Scientist: The target is a bacterial YcfA-like protein: MWYYNFVTKRQKRLEKVRNNPKNVRFEELDQLLLEFGFKRRQPRSGSSHFIYIRGQLRLTIPMNRPHLREVYVKSVVKLLDEIENE

The starting nanobody, numbered sequentially along its chain, is: QVQLVESGGGLVRPGGSLRLSCAASGSVSSIDYMGWYRQAPGKQRELVARIFIGGFTIYADSVKGRFTISRDNAKNAVYLQMNSLKPEDTAVYYCNAGLKKSGRTTYWGQGTQVTVSS

Here is the predicted structure of the unmutated complex.
Amino acid sequence: MWYYNFVTKRQKRLEKVRNNPKNVRFEELDQLLLEFGFKRRQPRSGSSHFIYIRGQLRLTIPMNRPHLREVYVKSVVKLLDEIENE
Amino acid sequence: QVQLVESGGGLVRPGGSLRLSCAASGSVSSIDYMGWYRQAPGKQRELVARIFIGGFTIYADSVKGRFTISRDNAKNAVYLQMNSLKPEDTAVYYCNAGLKKSGRTTYWGQGTQVTVSS
């Protein structure tokens, strides 16, 4: 029961991001990445980039206000789809 | 259909550099990303680097700061500049491409051998 509830919640968040990639805030993508098992590394002082690591994968996400750039969001969604279907 | 042809592999001493190339042909406008995987004997194939059509890049943590993936739109090609090579980088390197449409259809090249040895 709890396993299905967690997967459903993560899947709903992924779908929300997929359906509206132009309006994704950093906090939304951050939470989604953490739910997929990525660990956020502390950024270097003055850096506008956040680093996420999952196993041997390393992503660098540029911060952008008020929303992340659409092309980065779409690329992350594609990667998360691959991970979900492994 | 997409066909991928790799080149640029070879034998190099530790600390040296190589540049791998991968040319794409066929339905190249359908490509969403291109990248490189590698496989050493007895090991699973692992992602090395990927570049998406919008310029977003992904790297394996083991190659951070040493490898750079880039794209040449005029030639429909991607490159992997490999610097500060180590014996642990010895593997067959495969070019890979994924399509814009949803799904898991991907294309692979034949592979090119990279050997880092004294």

Colleague: All structures and binding outcomes here are computed predictions, not measurements.

Scientist: What does Tyr33Phe+Arg50Ser+Lys100Tyr do to the nanobody?

Colleague: Predicted binding is reduced. The mutant gives up a hydroxyl in CDR1 and a positive charge in each of CDR2 and CDR3. Neither it nor the starting design docks convincingly, so contacts cannot explain the difference.

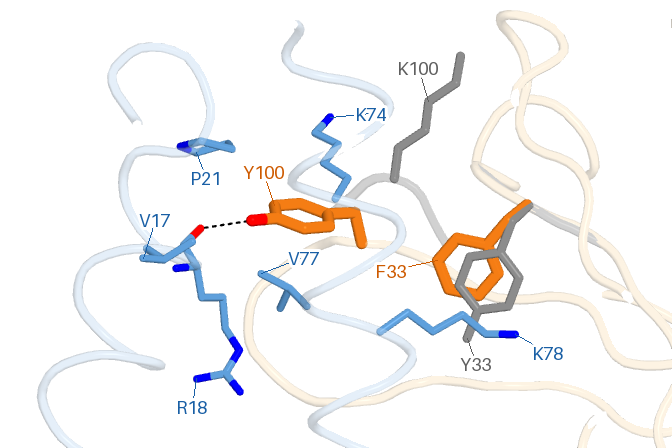
Lys100Tyr and Tyr33Phe with target Lys74, Val77 and Lys78, the old binder overlaid on the new pose (old side chains gray, new orange, target blue). These views use one predicted model apiece and draw its polar contacts as dashes; a bond that most other predictions lack is treated as absent in the text.

Scientist: What about Arg50Thr+Ile58Phe, both in CDR2?

Colleague: The predicted effect is negative. A charge goes and an aromatic ring arrives, but the placement is still too uncertain to say why. The starting design remains the baseline.

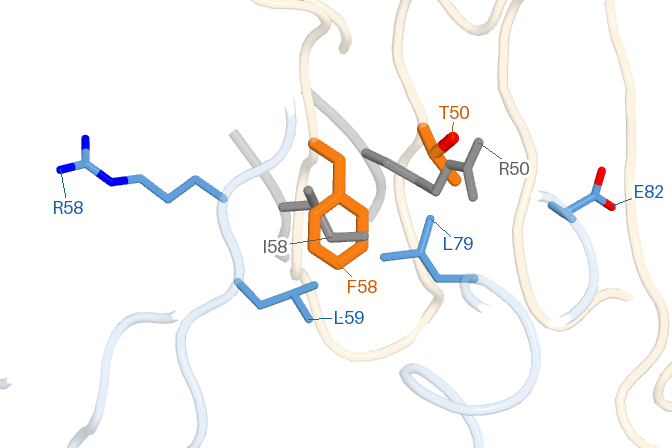
Ile58Phe and Arg50Thr with target Arg58, Leu59, Leu79 and Glu82.

Scientist: And Gly54Ser+Tyr59His, in the same loop?

Colleague: Predicted binding is improved, and this becomes the baseline. A definite pose emerges, with Ser54 lying against Val71 and hydrogen bonding to Ser75 on the target's helix. The binder's His59 pairs backbone to backbone with Arg58 on a target strand. Serine's hydroxyl may anchor the loop, though this mutant alone cannot separate the two mutations.

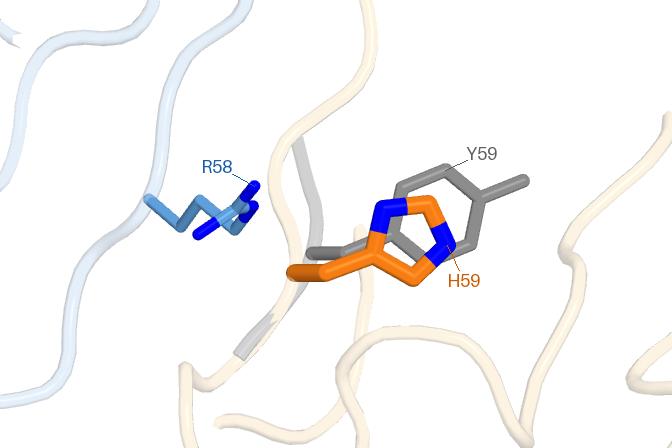
Tyr59His with target Arg58.

Scientist: How does Tyr33Gln+Ser54Gln compare?

Colleague: Predicted affinity decreases sharply, and the pose becomes unreliable. In the baseline, Tyr33 rests on the target's Lys78 and hydrogen bonds to its Glu82. Glutamine is polar too, but it lacks that ring at 33 and may be too long at 54 to reproduce serine's bond.

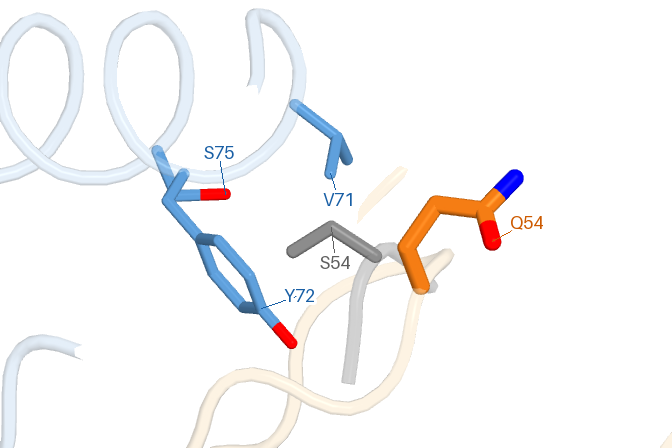
Ser54Gln with target Val71, Tyr72 and Ser75.

Scientist: What happens with Phe52Leu+Gly55Lys+Phe56Ser?

Colleague: The modelled interaction gets much weaker, with no trustworthy pose. The baseline's Phe52 lies on target Ser75 and Lys78, while Gly55 grazes Tyr72. Phe56 nestles among target Leu59, Ile61, Tyr72, Ser75 and Val76, bridging strand and helix. A small, polar serine would probably leave that largely hydrophobic patch unfilled, although the other mutations may contribute.

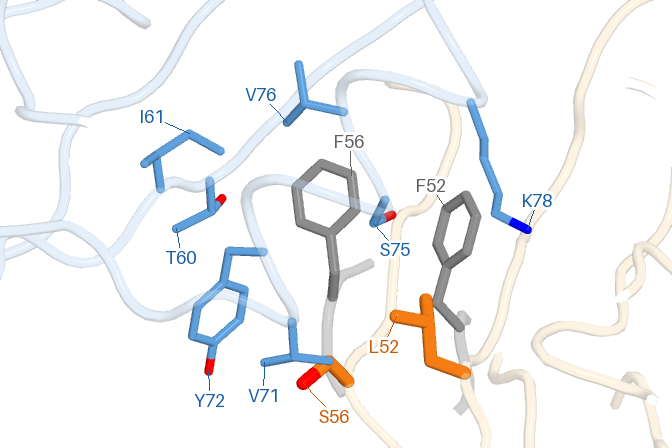
Phe56Ser and Phe52Leu with target Ile61, Tyr72, Ser75, Val76 and Lys78.

Scientist: Phe52Ala+Phe56Ile keeps both positions nonpolar. What is the result?

Colleague: It is predicted to weaken binding greatly, and the binder has no clear placement. Alanine offers little surface to the target helix, and branched isoleucine is shaped quite differently from a flat ring. Hydrophobicity alone seems insufficient at one or both sites.

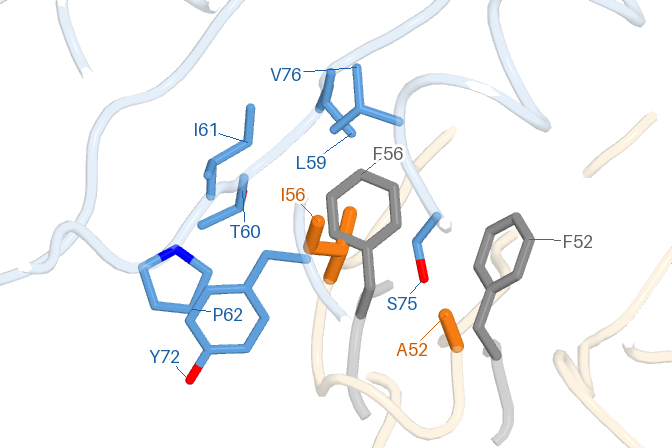
Phe56Ile and Phe52Ala with target Leu59, Ile61, Tyr72, Ser75 and Val76.

Scientist: What about Ser54Trp+Lys100Gln?

Colleague: The predicted effect is strongly negative, leaving the docking uncertain. The binder's Lys100 only brushes target Lys78 in the baseline, so I suspect position 54 more. Tryptophan removes the hydroxyl that bonds to target Ser75 and may crowd the helix.

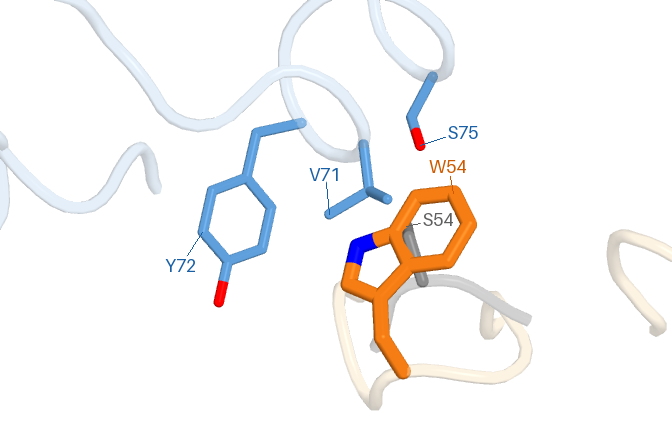
Ser54Trp with target Val71, Tyr72 and Ser75.

Scientist: And Phe56Ala+Ile58Tyr?

Colleague: Predicted binding is greatly reduced, and no dependable pose remains. Alanine strips away the ring that spans the target's strand and helix. The baseline's Ile58 sits against target Leu59 and Leu79, where a larger tyrosine with a polar tip may fit poorly. Either mutation could be responsible.

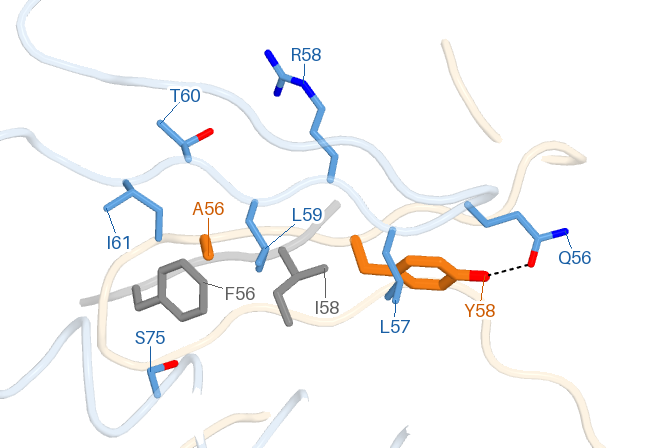
Phe56Ala and Ile58Tyr with target Leu57, Leu59, Ile61 and Ser75.

Scientist: How does Arg50Tyr+His59Phe fare?

Colleague: Predicted affinity decreases steeply, and the arrangement becomes unclear. The binder's Arg50 forms a salt bridge with target Glu82, which neutral tyrosine cannot replace. His59 bonds through its backbone, as phenylalanine could in principle, so the lost charge is the more obvious suspect.

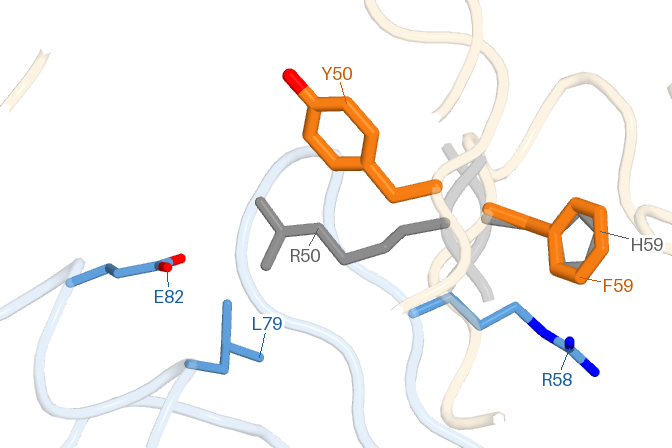
His59Phe and Arg50Tyr with target Arg58, Leu79 and Glu82.

Scientist: What comes of Phe52Lys+Ser54Ile+Arg104Gly?

Colleague: The modelled interaction gets far weaker, without a settled pose. Lysine at 52 would put a positive charge near the target's Lys78, and isoleucine at 54 has no hydroxyl for its Ser75. Arg104 in CDR3 only skims target Asn85, so the CDR2 mutations probably matter more.

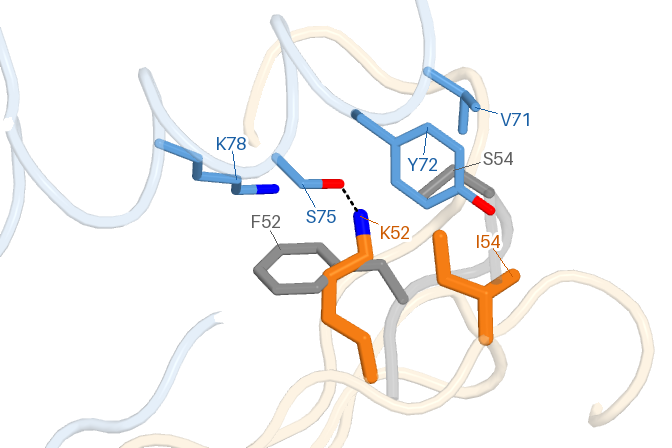
Phe52Lys and Ser54Ile with target Val71, Tyr72, Ser75 and Lys78.

Scientist: What about Phe52Tyr+Thr57Ile+Thr106Arg?

Colleague: Predicted affinity increases greatly, making this the baseline. In CDR3, Thr106 has no stable contact, whereas Arg106 forms a salt bridge with target Glu82. Tyr52 keeps a ring on target Ser75 but leaves Lys78. Ile57, like threonine, only skims the target strand.

Elsewhere, Ser54 gains a backbone hydrogen bond to target Arg69, and Phe56 reaches Leu79. Tyr33 loses its packing on target Lys78 and its bond to Glu82, and the binder's Leu99 loses a backbone bond to Lys78. The new charge pair is a plausible source of the gain, but it is not isolated.

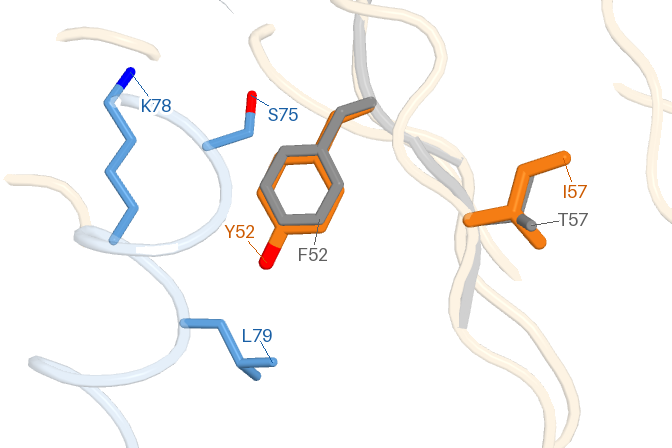
Phe52Tyr and Thr57Ile with target Ser75, Lys78 and Leu79.

Scientist: What does Ile58Val do by itself?

Colleague: The predicted effect is positive, and Val58 joins the baseline. It is one carbon smaller, keeping the contact with target Leu59 while giving up Leu79. Lost packing does not explain a gain, though a compact side chain may let the neighbouring residues settle better.

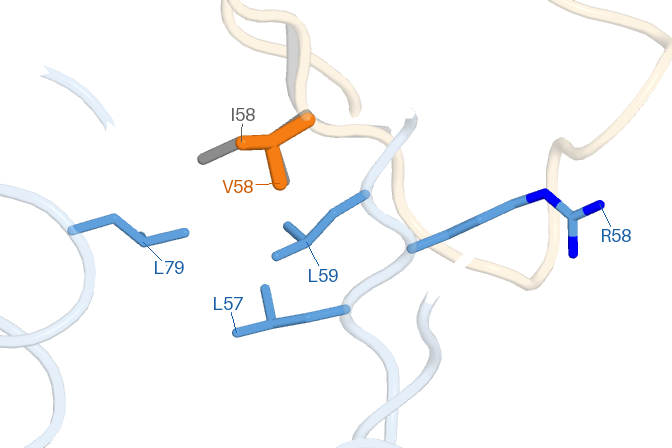
Ile58Val with target Leu57, Arg58, Leu59 and Leu79.

Scientist: And Tyr52Val+Gly55Lys+Lys100Arg?

Colleague: That is predicted to weaken binding substantially, and the pose is in doubt. Valine removes the ring from target Ser75, while lysine adds bulk and restricts the backbone where Gly55 grazes target Tyr72. The baseline's Lys100 makes a backbone hydrogen bond to target Lys78 that arginine could plausibly keep, which points tentatively to CDR2.

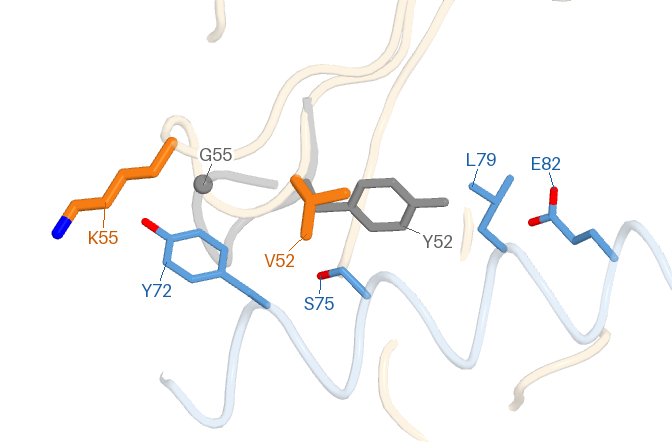
Tyr52Val and Gly55Lys with target Tyr72, Ser75, Leu79 and Glu82.

Scientist: How about Ser54Tyr+Phe56Tyr?

Colleague: Predicted binding is sharply reduced, with no convincing placement. Tyrosine at 54 would hold its hydroxyl much farther out than serine does. At 56 it keeps the ring but brings a polar group among target Leu59, Ile61, Val76 and Leu79. Either could disrupt the fit.

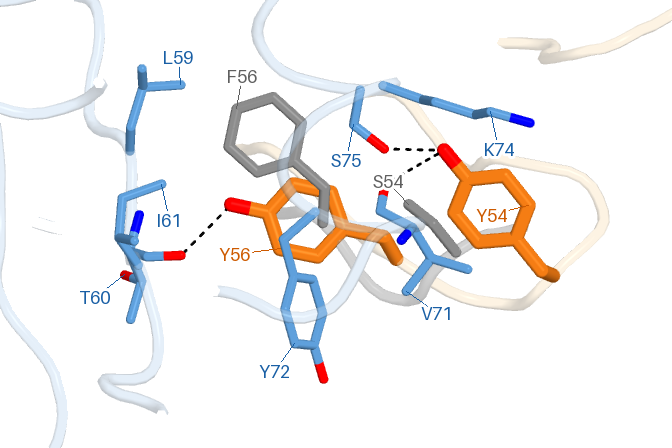
Phe56Tyr and Ser54Tyr with target Leu59, Ile61, Val71, Tyr72 and Ser75.

Scientist: What happens with Tyr33Trp+Tyr52Asn?

Colleague: The modelled interaction gets much weaker, and the docking is unresolved. Tyr33 has only a glancing contact with target Glu82 in this baseline, though tryptophan could crowd its surroundings. Asparagine at 52 removes the ring lying on target Ser75, a loss shared by several other poorly faring mutants.

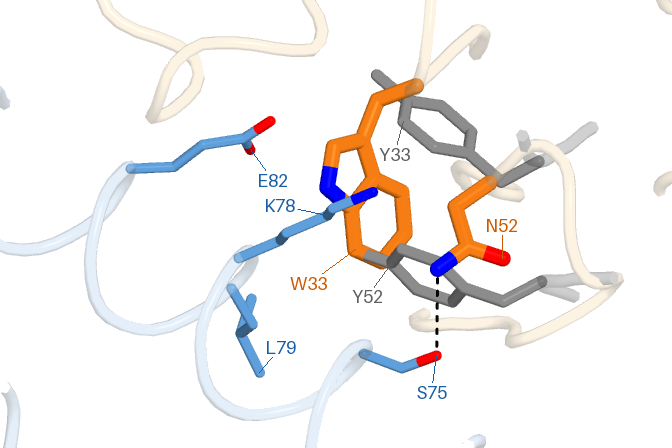
Tyr52Asn and Tyr33Trp with target Ser75, Lys78, Leu79 and Glu82.

Scientist: Ser54Gly restores the starting residue. What does it do alone?

Colleague: Predicted affinity decreases greatly. The hydrogen bond to target Ser75 disappears, and glycine merely brushes Arg69, Val71 and Tyr72. The binder's Phe56 also loses target Ile61, and Val58 loses target Leu59. This isolates serine's contribution and suggests that it positions the loop for its neighbours' packing.

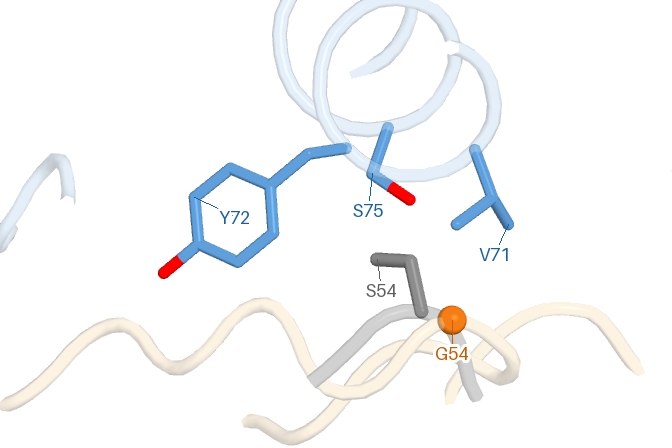
Ser54Gly with target Val71, Tyr72 and Ser75.

Scientist: And Ile57Thr, also a return to the starting residue?

Colleague: Predicted binding is essentially unchanged, so the baseline keeps Ile57. Both residues make only light contact with target Arg58, Leu59 and Thr60. The earlier triple mutant therefore probably owes its gain to Tyr52, Arg106 or both.

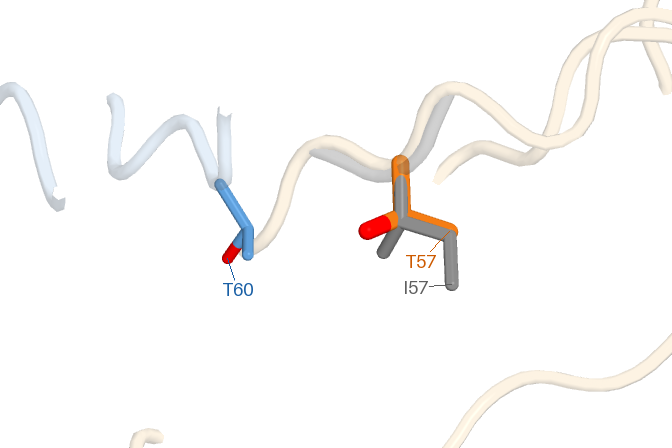
Ile57Thr with target Thr60.

Scientist: What about Tyr33Phe+Ser54Gly+His59Tyr?

Colleague: The predicted effect is strongly negative. Phe33 has no steady contact, Gly54 again lacks the bond to target Ser75, and Lys100 loses its backbone bond to target Lys78. The binder's Tyr59 still pairs with target Arg58, so that bond does not require histidine. Losing serine could account for much of the drop, as it is so costly alone.

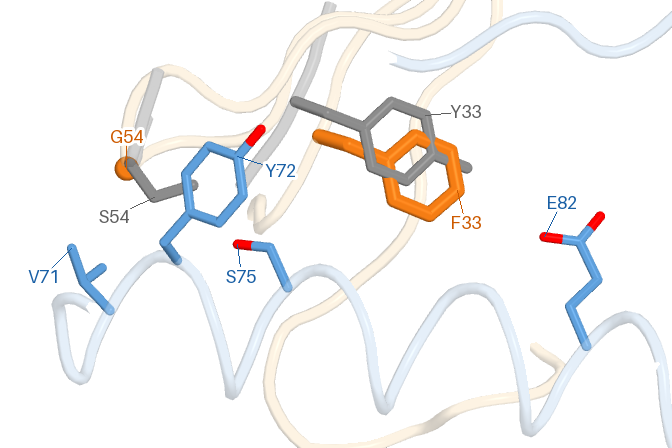
Ser54Gly and Tyr33Phe with target Val71, Tyr72, Ser75 and Glu82.

Scientist: Which design is best overall?

Colleague: The one carrying Phe52Tyr+Gly54Ser+Thr57Ile+Ile58Val+Tyr59His+Thr106Arg. Its predicted binding is greatly improved over the start, and its modelled interface is confident.

Its sequence is: QVQLVESGGGLVRPGGSLRLSCAASGSVSSIDYMGWYRQAPGKQRELVARIYISGFIVHADSVKGRFTISRDNAKNAVYLQMNSLKPEDTAVYYCNAGLKKSGRTRYWGQGTQVTVSS

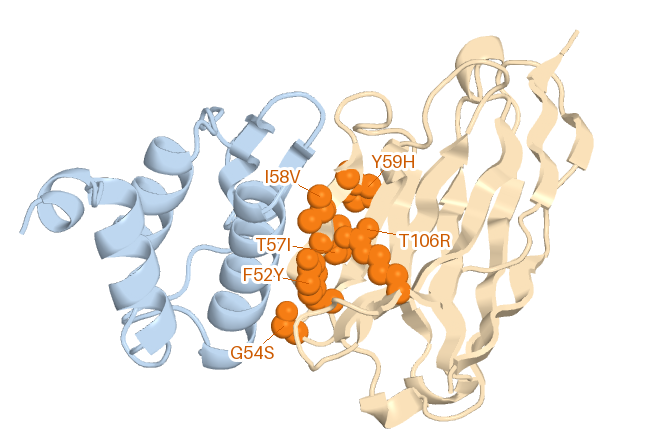
The whole final complex, with the target pale blue, the binder pale orange and side chains that differ from the start as orange spheres.

Scientist: So what does this target want from a binder?

Colleague: The predictions favor a CDR2 that spans the target's helix and neighbouring strand. Small, polar Ser54 bonds to target Ser75, Phe56 covers the hydrophobic patch around Leu59, Ile61, Tyr72, Val76 and Leu79, and an aromatic ring at binder position 52 lies on the helix. At binder position 58, valine is preferred to isoleucine, while 57 accepts threonine or isoleucine.

Around that core, the model pairs the binder's Arg50 and Arg106 with target Glu82, and its Asp32 with target Lys78, which also receives a backbone bond from Lys100. Along the target strand, binder His59 pairs with Arg58. Framework Asp61 adds a backbone bond to target Gln56 and a salt bridge to Arg58, perhaps offsetting the like charge of the binder's nearby Lys64.

The clearest thing to avoid is glycine at 54. The predictions also disfavor larger residues there, replacing Phe56, removing the ring at 52 or the charge at 50, and placing lysine at 55 or an aromatic at 58. Those warnings are less certain, because each comes from mutants carrying several mutations at once.